The target was a PIN domain-containing protein from Candidatus Amesbacteria: MNLVVDASVVLAVLLGEKENSKVVLTLAKAESLLSPMIIFYEVLNGLKYGVTRKRLIKEEAGEAWEKFRELGIEMIEQEGEAEAIFELACDRNISVYDAAYIVLAKKFKCQLLSLDKRLAELV

The starting binder was a 125-residue nanobody: EVQLVESGGGLVEAGGSLRLSCVASGLRFSLFTMAWFRQVPGQEREFVSHIGWYNDSTYYADSVKGRFTISRDNAKNAMYLQMNELKPDDTAVYYCAALLLYDGPPARPDEYDFWGQGTQVTVSS

This is the structural model for those sequences.
Amino acid sequence: MNLVVDASVVLAVLLGEKENSKVVLTLAKAESLLSPMIIFYEVLNGLKYGVTRKRLIKEEAGEAWEKFRELGIEMIEQEGEAEAIFELACDRNISVYDAAYIVLAKKFKCQLLSLDKRLAELV
Amino acid sequence: EVQLVESGGGLVEAGGSLRLSCVASGLRFSLFTMAWFRQVPGQEREFVSHIGWYNDSTYYADSVKGRFTISRDNAKNAMYLQMNELKPDDTAVYYCAALLLYDGPPARPDEYDFWGQGTQVTVSS
Repeated sequence: MNLVVDASVVLAVLLGEKENSKVVLTLAKAESLLSPMIIFYEVLNGLKYGVTRKRLIKEEAGEAWEKFRELGIEMIEQEGEAEAIFELACDRNISVYDAAYIVLAKKFKCQLLSLDKRLAELV
Repeated sequence: EVQLVESGGGLVEAGGSLRLSCVASGLRFSLFTMAWFRQVPGQEREFVSHIGWYNDSTYYADSVKGRFTISRDNAKNAMYLQMNELKPDDTAVYYCAALLLYDGPPARPDEYDFWGQGTQVTVSS
């Protein structure tokens, strides 16, 4: 099955957070993983934040980044979807970044896998 | 559907070598610690070796250290066990097992998420 995944789930995998094991197992069984391009920066920012809060050192963040590459997430450009993303963000009072994930999941008619249940429900 | 399929078993003379393979499908292999267990009828499954998901850390049972080498190839969704200097005591069914996001000392058999069907290794004297 195809899944759209957001940075919350990806960071949980990269940091080995077992408390989310049902969600991570769903990711581990997916045939294809899709995300908007913004996930690249969101994962980098999450790793950087972990370093500045001393939850990991830079070497560990580097290893996590290599593991991110190995997940094989296809990052999808959304040039033709800007209007849909903006309208959803305005209608639901959410960021355009969050709306990008929802619009992508609707386009591919697949689940949005997120630790934020509010976002998954908007699909 | 998740599947773990072992291969490479067979009959070999004492002192010989075999290479076991475990190929996974239906899962993102790189997220799993992969392990080999073995079982002789009437006995509990015995830990043989595992290779961690995060940094490929390896553990070996004392009985196989120096003779067996575990490895993995995430691009091929495969784990291997090179078994050298085989002894009759190594005769068993060998099982592949997978445990999500685990990177500690050998886990108990009941903690593993998925199991293969096993491949027979018979070492004759």

The site was largely helical. On one side, binder Leu100, Leu101 and Phe114 in CDR3 covered target Val24 and Leu25. In CDR1, binder Arg28, Leu31 and Phe32 gathered around target Ala28, with Arg28 and Leu31 also reaching target Leu71. On the other side, binder Trp53 and Tyr54 in CDR2 met target Lys67.

All structures and binding effects here were predicted by computation, and none was measured. Residues are numbered sequentially along each chain, not by an antibody scheme. Substitutions were always in the binder and were carried forward only when a step improved on the running best.

## Step 1: CDR1 and CDR3

Against the running best, the Leu31Arg/Leu99Lys/Phe114Tyr variant lost on predicted affinity. Binder Leu31 had rested on target Ala28 and Leu71, and binder Phe114 on target Leu25. Charged or more polar groups may have suited these nonpolar surfaces poorly, but the variant could not be placed reliably.

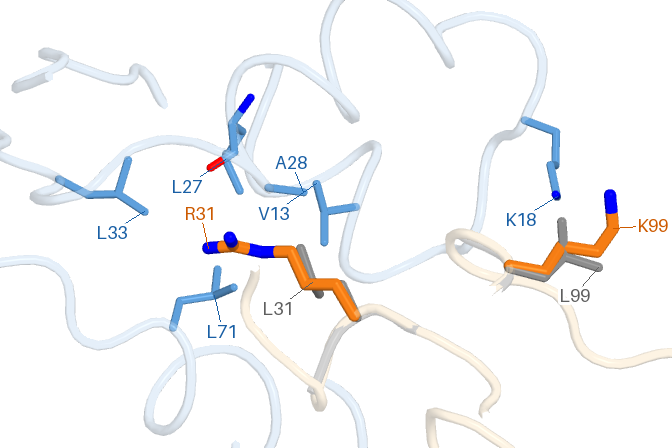
Leu31Arg and Leu99Lys are laid onto the earlier pose near target Lys18, Ala28 and Leu71, with old side chains gray, new ones orange and target residues blue. Here and below, any dashes link polar atoms that lie close in one sampled model; only those that persist from model to model count as bonds in the text.

## Step 2: All three loops

With Leu31Trp/Tyr54Gln/Leu99Asp/Leu100Ile engineered into the binder, the target was predicted to find it a looser partner. Binder Leu31, Tyr54 and Leu100 had each packed against the target, so every loop was disturbed at once. No dependable structure emerged, and no single substitution could be blamed.

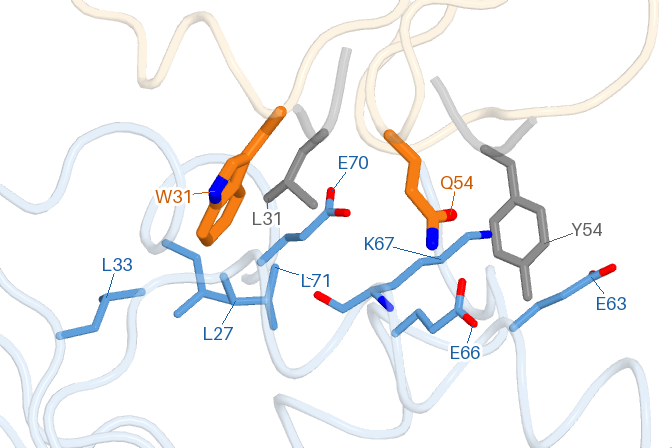
Leu31Trp and Tyr54Gln are shown with target Leu27, Glu63, Lys67 and Leu71.

## Step 3: Position 100

The predicted affinity conferred by Leu100Asp trailed that of the running best by a wide margin. The leucine had covered target Val24 and Leu25. The new binding geometry was uncertain, but a carboxylate would probably pay heavily for shedding water against these hydrophobic side chains.

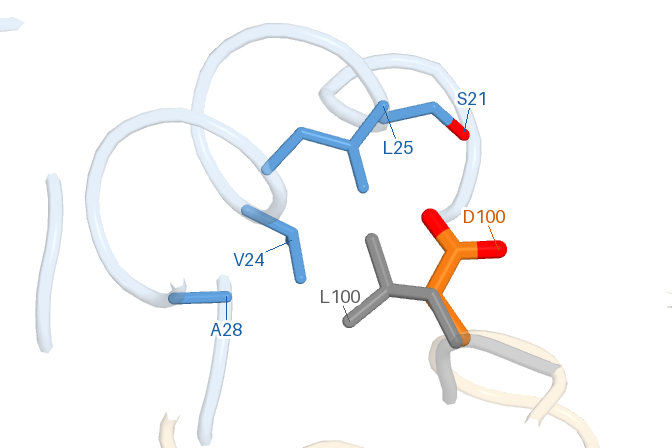
Leu100Asp is shown with target Ser21, Val24, Leu25 and Ala28.

## Step 4: Position 53

The computed affinity of the Trp53Val variant, set against the running best, came out behind. Binder Trp53 had hydrogen-bonded to target Lys67 through its backbone, which valine could also do in principle, so that contact did not explain the loss. The variant had no trustworthy pose; perhaps the large ring had supported the loop's shape.

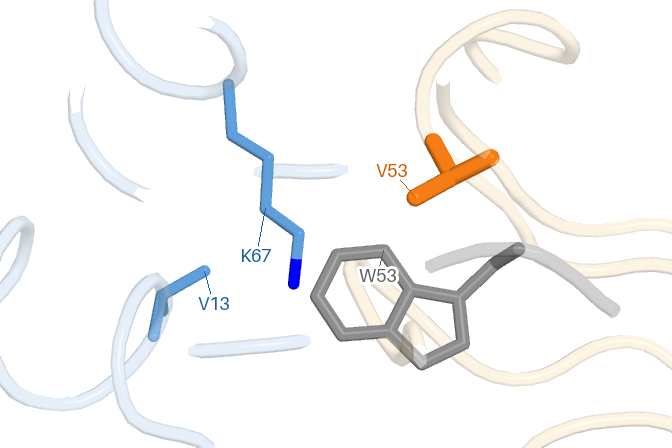
Trp53Val is shown with target Val13 and Lys67.

## Step 5: Positions 27, 100 and 102

Against the running best, the Leu27Met/Leu100Asp/Tyr102Arg variant lost heavily on predicted affinity. Binder Leu27 and Tyr102 had only grazed the target, and the new contacts could not be established. Leu100Asp had been very costly alone and was probably enough to account for this result.

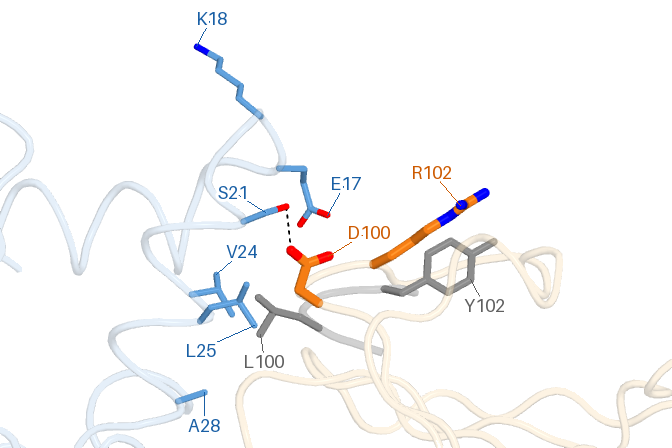
Leu100Asp and Tyr102Arg are shown with target Glu17, Lys18, Val24 and Leu25.

## Step 6: CDR2 and CDR3

With Asp56Gly/Leu100Val/Leu101Tyr/Pro106Val built in, the binder was expected to be a looser partner for the target. Binder Asp56 and Pro106 had made no lasting contact, whereas both leucines had touched target Val24. Reshaping that pair may have spoiled the fit, though no reliable complex was available to show it.

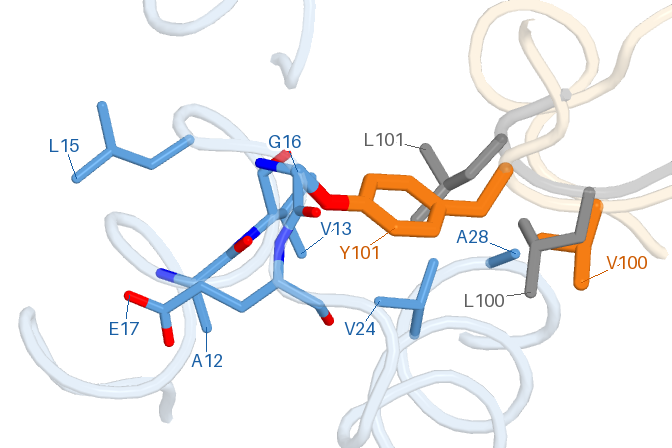
Leu101Tyr and Leu100Val are shown with target Val13, Gly16, Val24 and Ala28.

## Step 7: Position 54

The modelled affinity conferred by Tyr54Phe exceeded that of the running best. The ring still lay against target Glu63 and Lys67 and now also met target Ala64, although its backbone hydrogen bond to Lys67 was lost. Without the hydroxyl, it plausibly settled better against the alanine and the aliphatic stems of its charged neighbours. This variant became the running best.

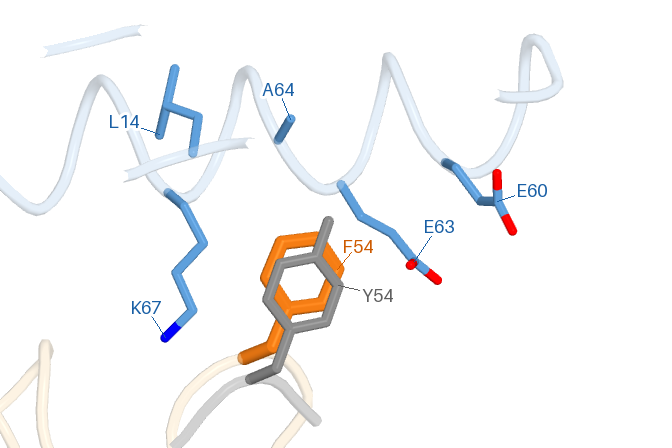
Tyr54Phe is shown with target Glu63, Ala64 and Lys67.

## Step 8: Positions 32, 53 and 101

The predicted affinity of the Phe32Met/Trp53Tyr/Leu101Gln variant, set against the running best, came out behind. Binder Met32 gave up the contact with target Ala28, and binder Tyr53 kept the backbone hydrogen bond to target Lys67 but lost the packing that tryptophan now made there. Binder Gln101 stayed against target Val24 and hydrogen-bonded to the backbone of target Val13. The lost aromatic packing may have outweighed the new bond.

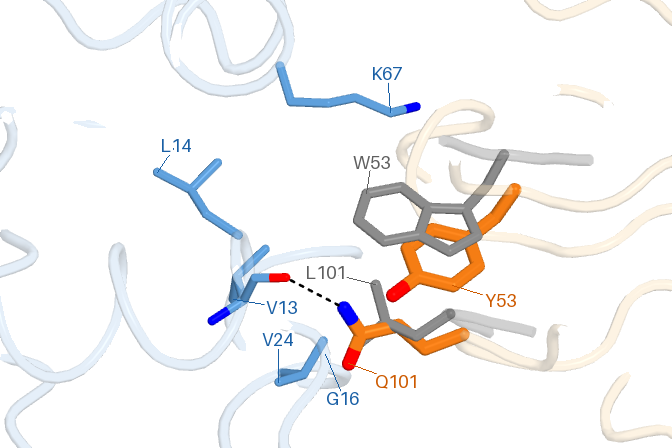
Leu101Gln and Trp53Tyr are shown with target Val13, Val24 and Lys67.

## Step 9: CDR2 and CDR3

Against the running best, the Phe54Leu/Leu100Val/Leu101Trp/Pro106Ala variant lost by a large margin on computed affinity. It removed the ring lying on target Glu63, Ala64 and Lys67 and resized both leucines over target Val24. Packing may have suffered on both sides of the site, but the variant's placement was unresolved.

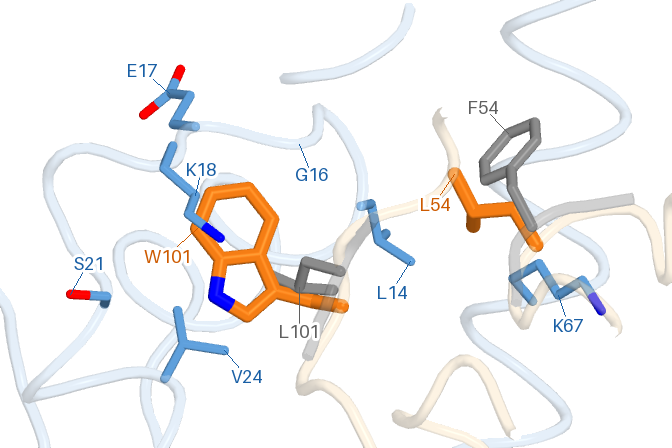
Leu101Trp and Phe54Leu are shown with target Leu14, Ser21, Val24 and Lys67.

## Step 10: Position 53

With Trp53Ile engineered into the binder, the target was predicted to find it a much looser partner. The tryptophan had both packed against target Lys67 and hydrogen-bonded to it through the backbone. Like valine, isoleucine gave no convincing binding mode, suggesting that a smaller, beta-branched side chain was a poor stand-in for the ring.

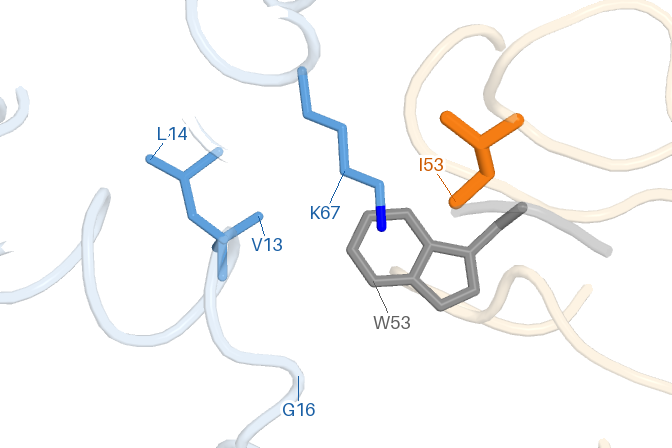
Trp53Ile is shown with target Val13, Leu14, Gly16 and Lys67.

## Step 11: All three loops

The expected affinity conferred by Arg28Leu/Trp53Tyr/Phe54Ser/Leu100Asp trailed far behind that of the running best. Binder Arg28 had lain along target Leu27, Ala28 and Leu33 and hydrogen-bonded to the backbone of target Ala30 and Leu71, which a leucine side chain cannot do. With the pose uncertain, the Phe54 ring gone and Leu100Asp present, the arginine's share of the loss could not be separated.

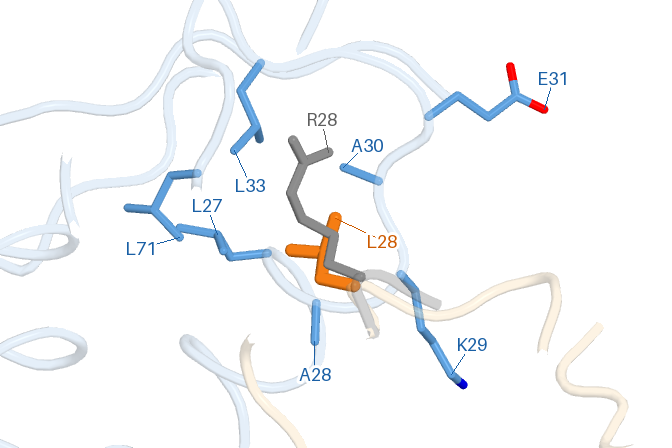
Arg28Leu is laid onto the earlier pose near target Ala28, Ala30, Leu33 and Leu71.

## Step 12: CDR1 and position 54

The modelled affinity of the Leu27Pro/Arg28Gln/Phe32Thr/Phe54Tyr variant, set against the running best, came out far behind. It reversed step 7 and replaced binder Arg28 and Phe32, both of which had touched target Ala28. Proline may also have distorted CDR1, although no credible complex was obtained.

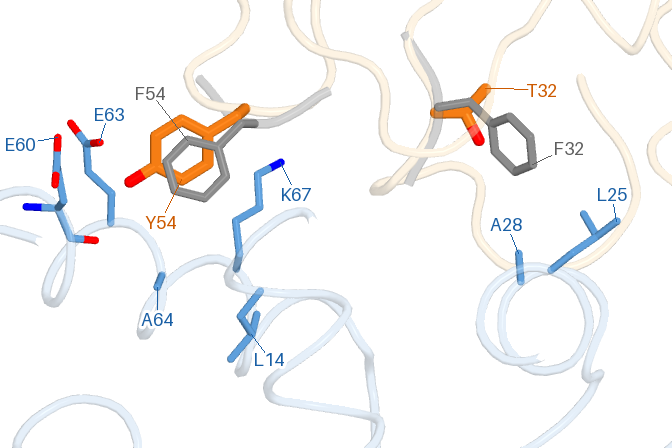
Phe54Tyr and Phe32Thr are laid onto the earlier pose near target Leu25, Ala28, Ala64 and Lys67.

## Step 13: Position 100

Against the running best, the Leu100Phe variant roughly tied on predicted affinity. The binder shifted, with Phe100 lying on target Leu27 and Ala28 instead of Val24 and Leu25. Binder Phe54 gained target Glu66 and binder Leu101 gained target Leu71, but binder Arg28 lost its hold on target Leu27 and Ala28, and binder Asp103 approached the like-charged target Glu63. Gains and losses apparently cancelled, and Leu100 was retained.

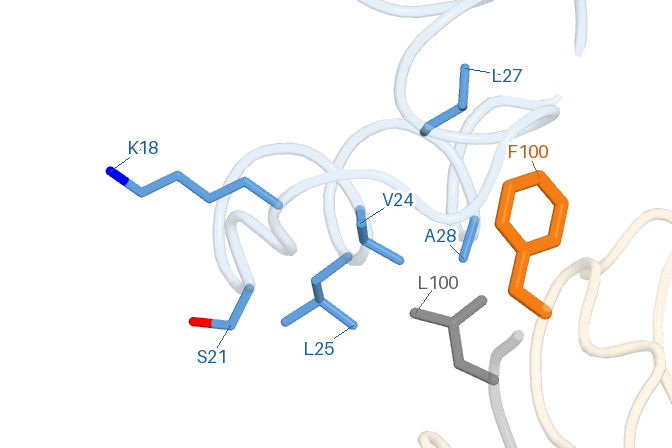
Leu100Phe is shown with target Val24, Leu25, Leu27 and Ala28.

## Step 14: Positions 30, 55 and 110

With Ser30Met/Asn55Asp/Asp110Glu built in, the binder was predicted to be a tighter partner for the target. Binder Ser30 had only brushed target Lys67 and Glu70, whereas the longer methionine packed against both and against target Leu71. Binder framework residue Asn74 also gained a hydrogen bond to target Glu70. Binder positions 55 and 110 made no lasting contact before or after, so Met30 was the likeliest contributor, though it was never tested alone. All three substitutions were carried forward.

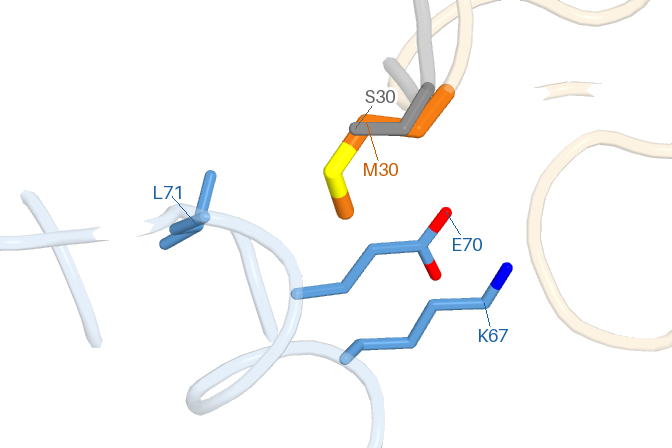
Ser30Met is shown with target Lys67, Glu70 and Leu71.

## Step 15: CDR1 and CDR3

The computed affinity conferred by Arg28Phe/Leu99Trp/Leu100Phe/Leu101Tyr fell far short of that of the running best. Binder Phe100 spread onto target Leu27 and Ala28, and binder Tyr101 hydrogen-bonded to the backbone of target Ala12 and Glu17. However, binder Phe28 lacked the arginine's bonds to the backbone of target Ala30 and Leu71. Binder Met30 and Trp53 also lost interactions with target Lys67, as did binder Leu31 with target Ala28. Extra CDR3 contact seemingly could not repay the losses in the other loops.

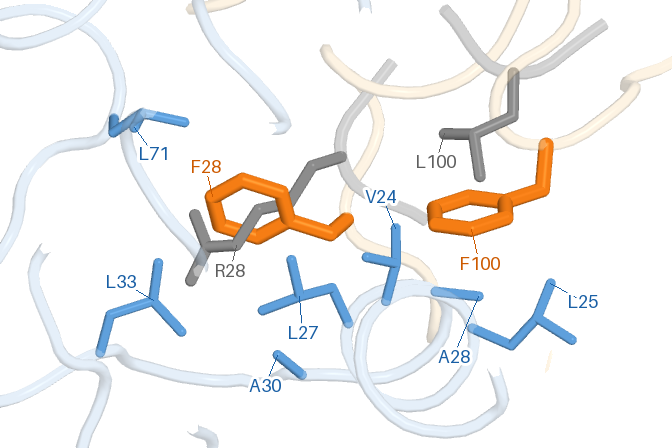
Arg28Phe and Leu100Phe are shown with target Val24, Ala28, Ala30, Leu33 and Leu71.

## Step 16: CDR2 and CDR3

The predicted affinity of the Asp56Gly/Leu101Gln/Pro105Glu/Asp113Asn variant, set against the running best, came out ahead. Binder position 101 traded packing on target Val13 and Val24 for a hydrogen bond to the Val13 backbone, while the other three positions had no persistent contact. Binder Phe32 gained target Leu25, binder Leu100 gained target Ser21, and binder Phe54 recovered its backbone bond to target Lys67 while leaving target Ala64. The glutamine amide may have suited the exposed backbone, but it had also appeared in the unsuccessful step 8 and could not take sole credit. All four substitutions were kept.

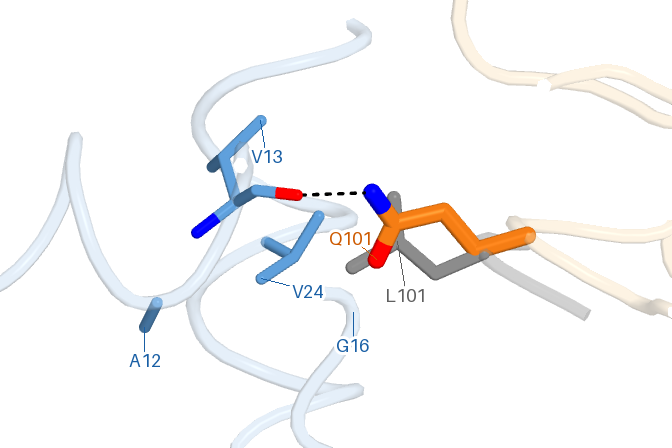
Leu101Gln is shown with target Ala12, Val13, Gly16 and Val24.

## The resulting design

The overall best was the step 16 variant: EVQLVESGGGLVEAGGSLRLSCVASGLRFMLFTMAWFRQVPGQEREFVSHIGWFDGSTYYADSVKGRFTISRDNAKNAMYLQMNELKPDDTAVYYCAALLQYDGEPARPEEYNFWGQGTQVTVSS

It carried Ser30Met/Tyr54Phe/Asn55Asp/Asp56Gly/Leu101Gln/Pro105Glu/Asp110Glu/Asp113Asn and was predicted to bind far better than the starting nanobody, with a confidently modelled interface.

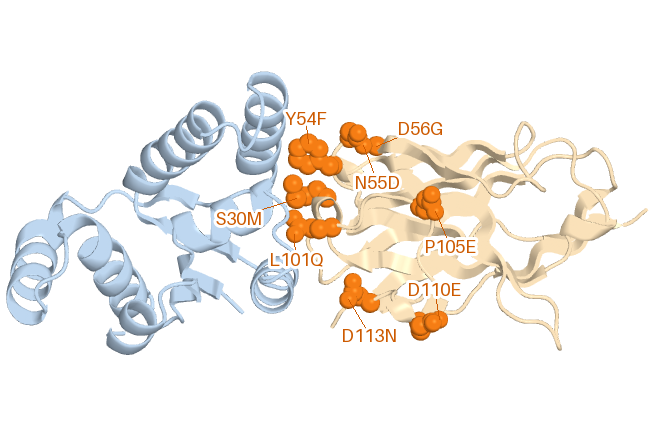
The whole final complex is shown with the target pale blue, the binder pale orange and side chains that differ from the start as orange spheres.

## What this target wants

The predictions favored nonpolar packing on the target's helices, supported by hydrogen bonds to its backbone. In the binder's CDR1, that meant Arg28 bonding to target Ala30 and Leu71, with Leu31 and Phe32 around target Ala28. In CDR2, it meant Trp53 and Phe54 beside target Lys67, and Tyr54Phe was the only gain isolated to one substitution. In CDR3, it meant a hydrophobic residue at position 100: leucine covered target Val24 and Leu25, and phenylalanine did about as well in a shifted pose. A long nonpolar side chain at binder position 30 and a glutamine at 101 were favored only as parts of combinations.

The predictions most clearly disfavored aspartate at binder position 100 and valine or isoleucine at 53. Every variant that replaced binder Arg28, Leu31 or Phe32 also fared worse, always alongside other substitutions, so keeping those residues was the safer choice.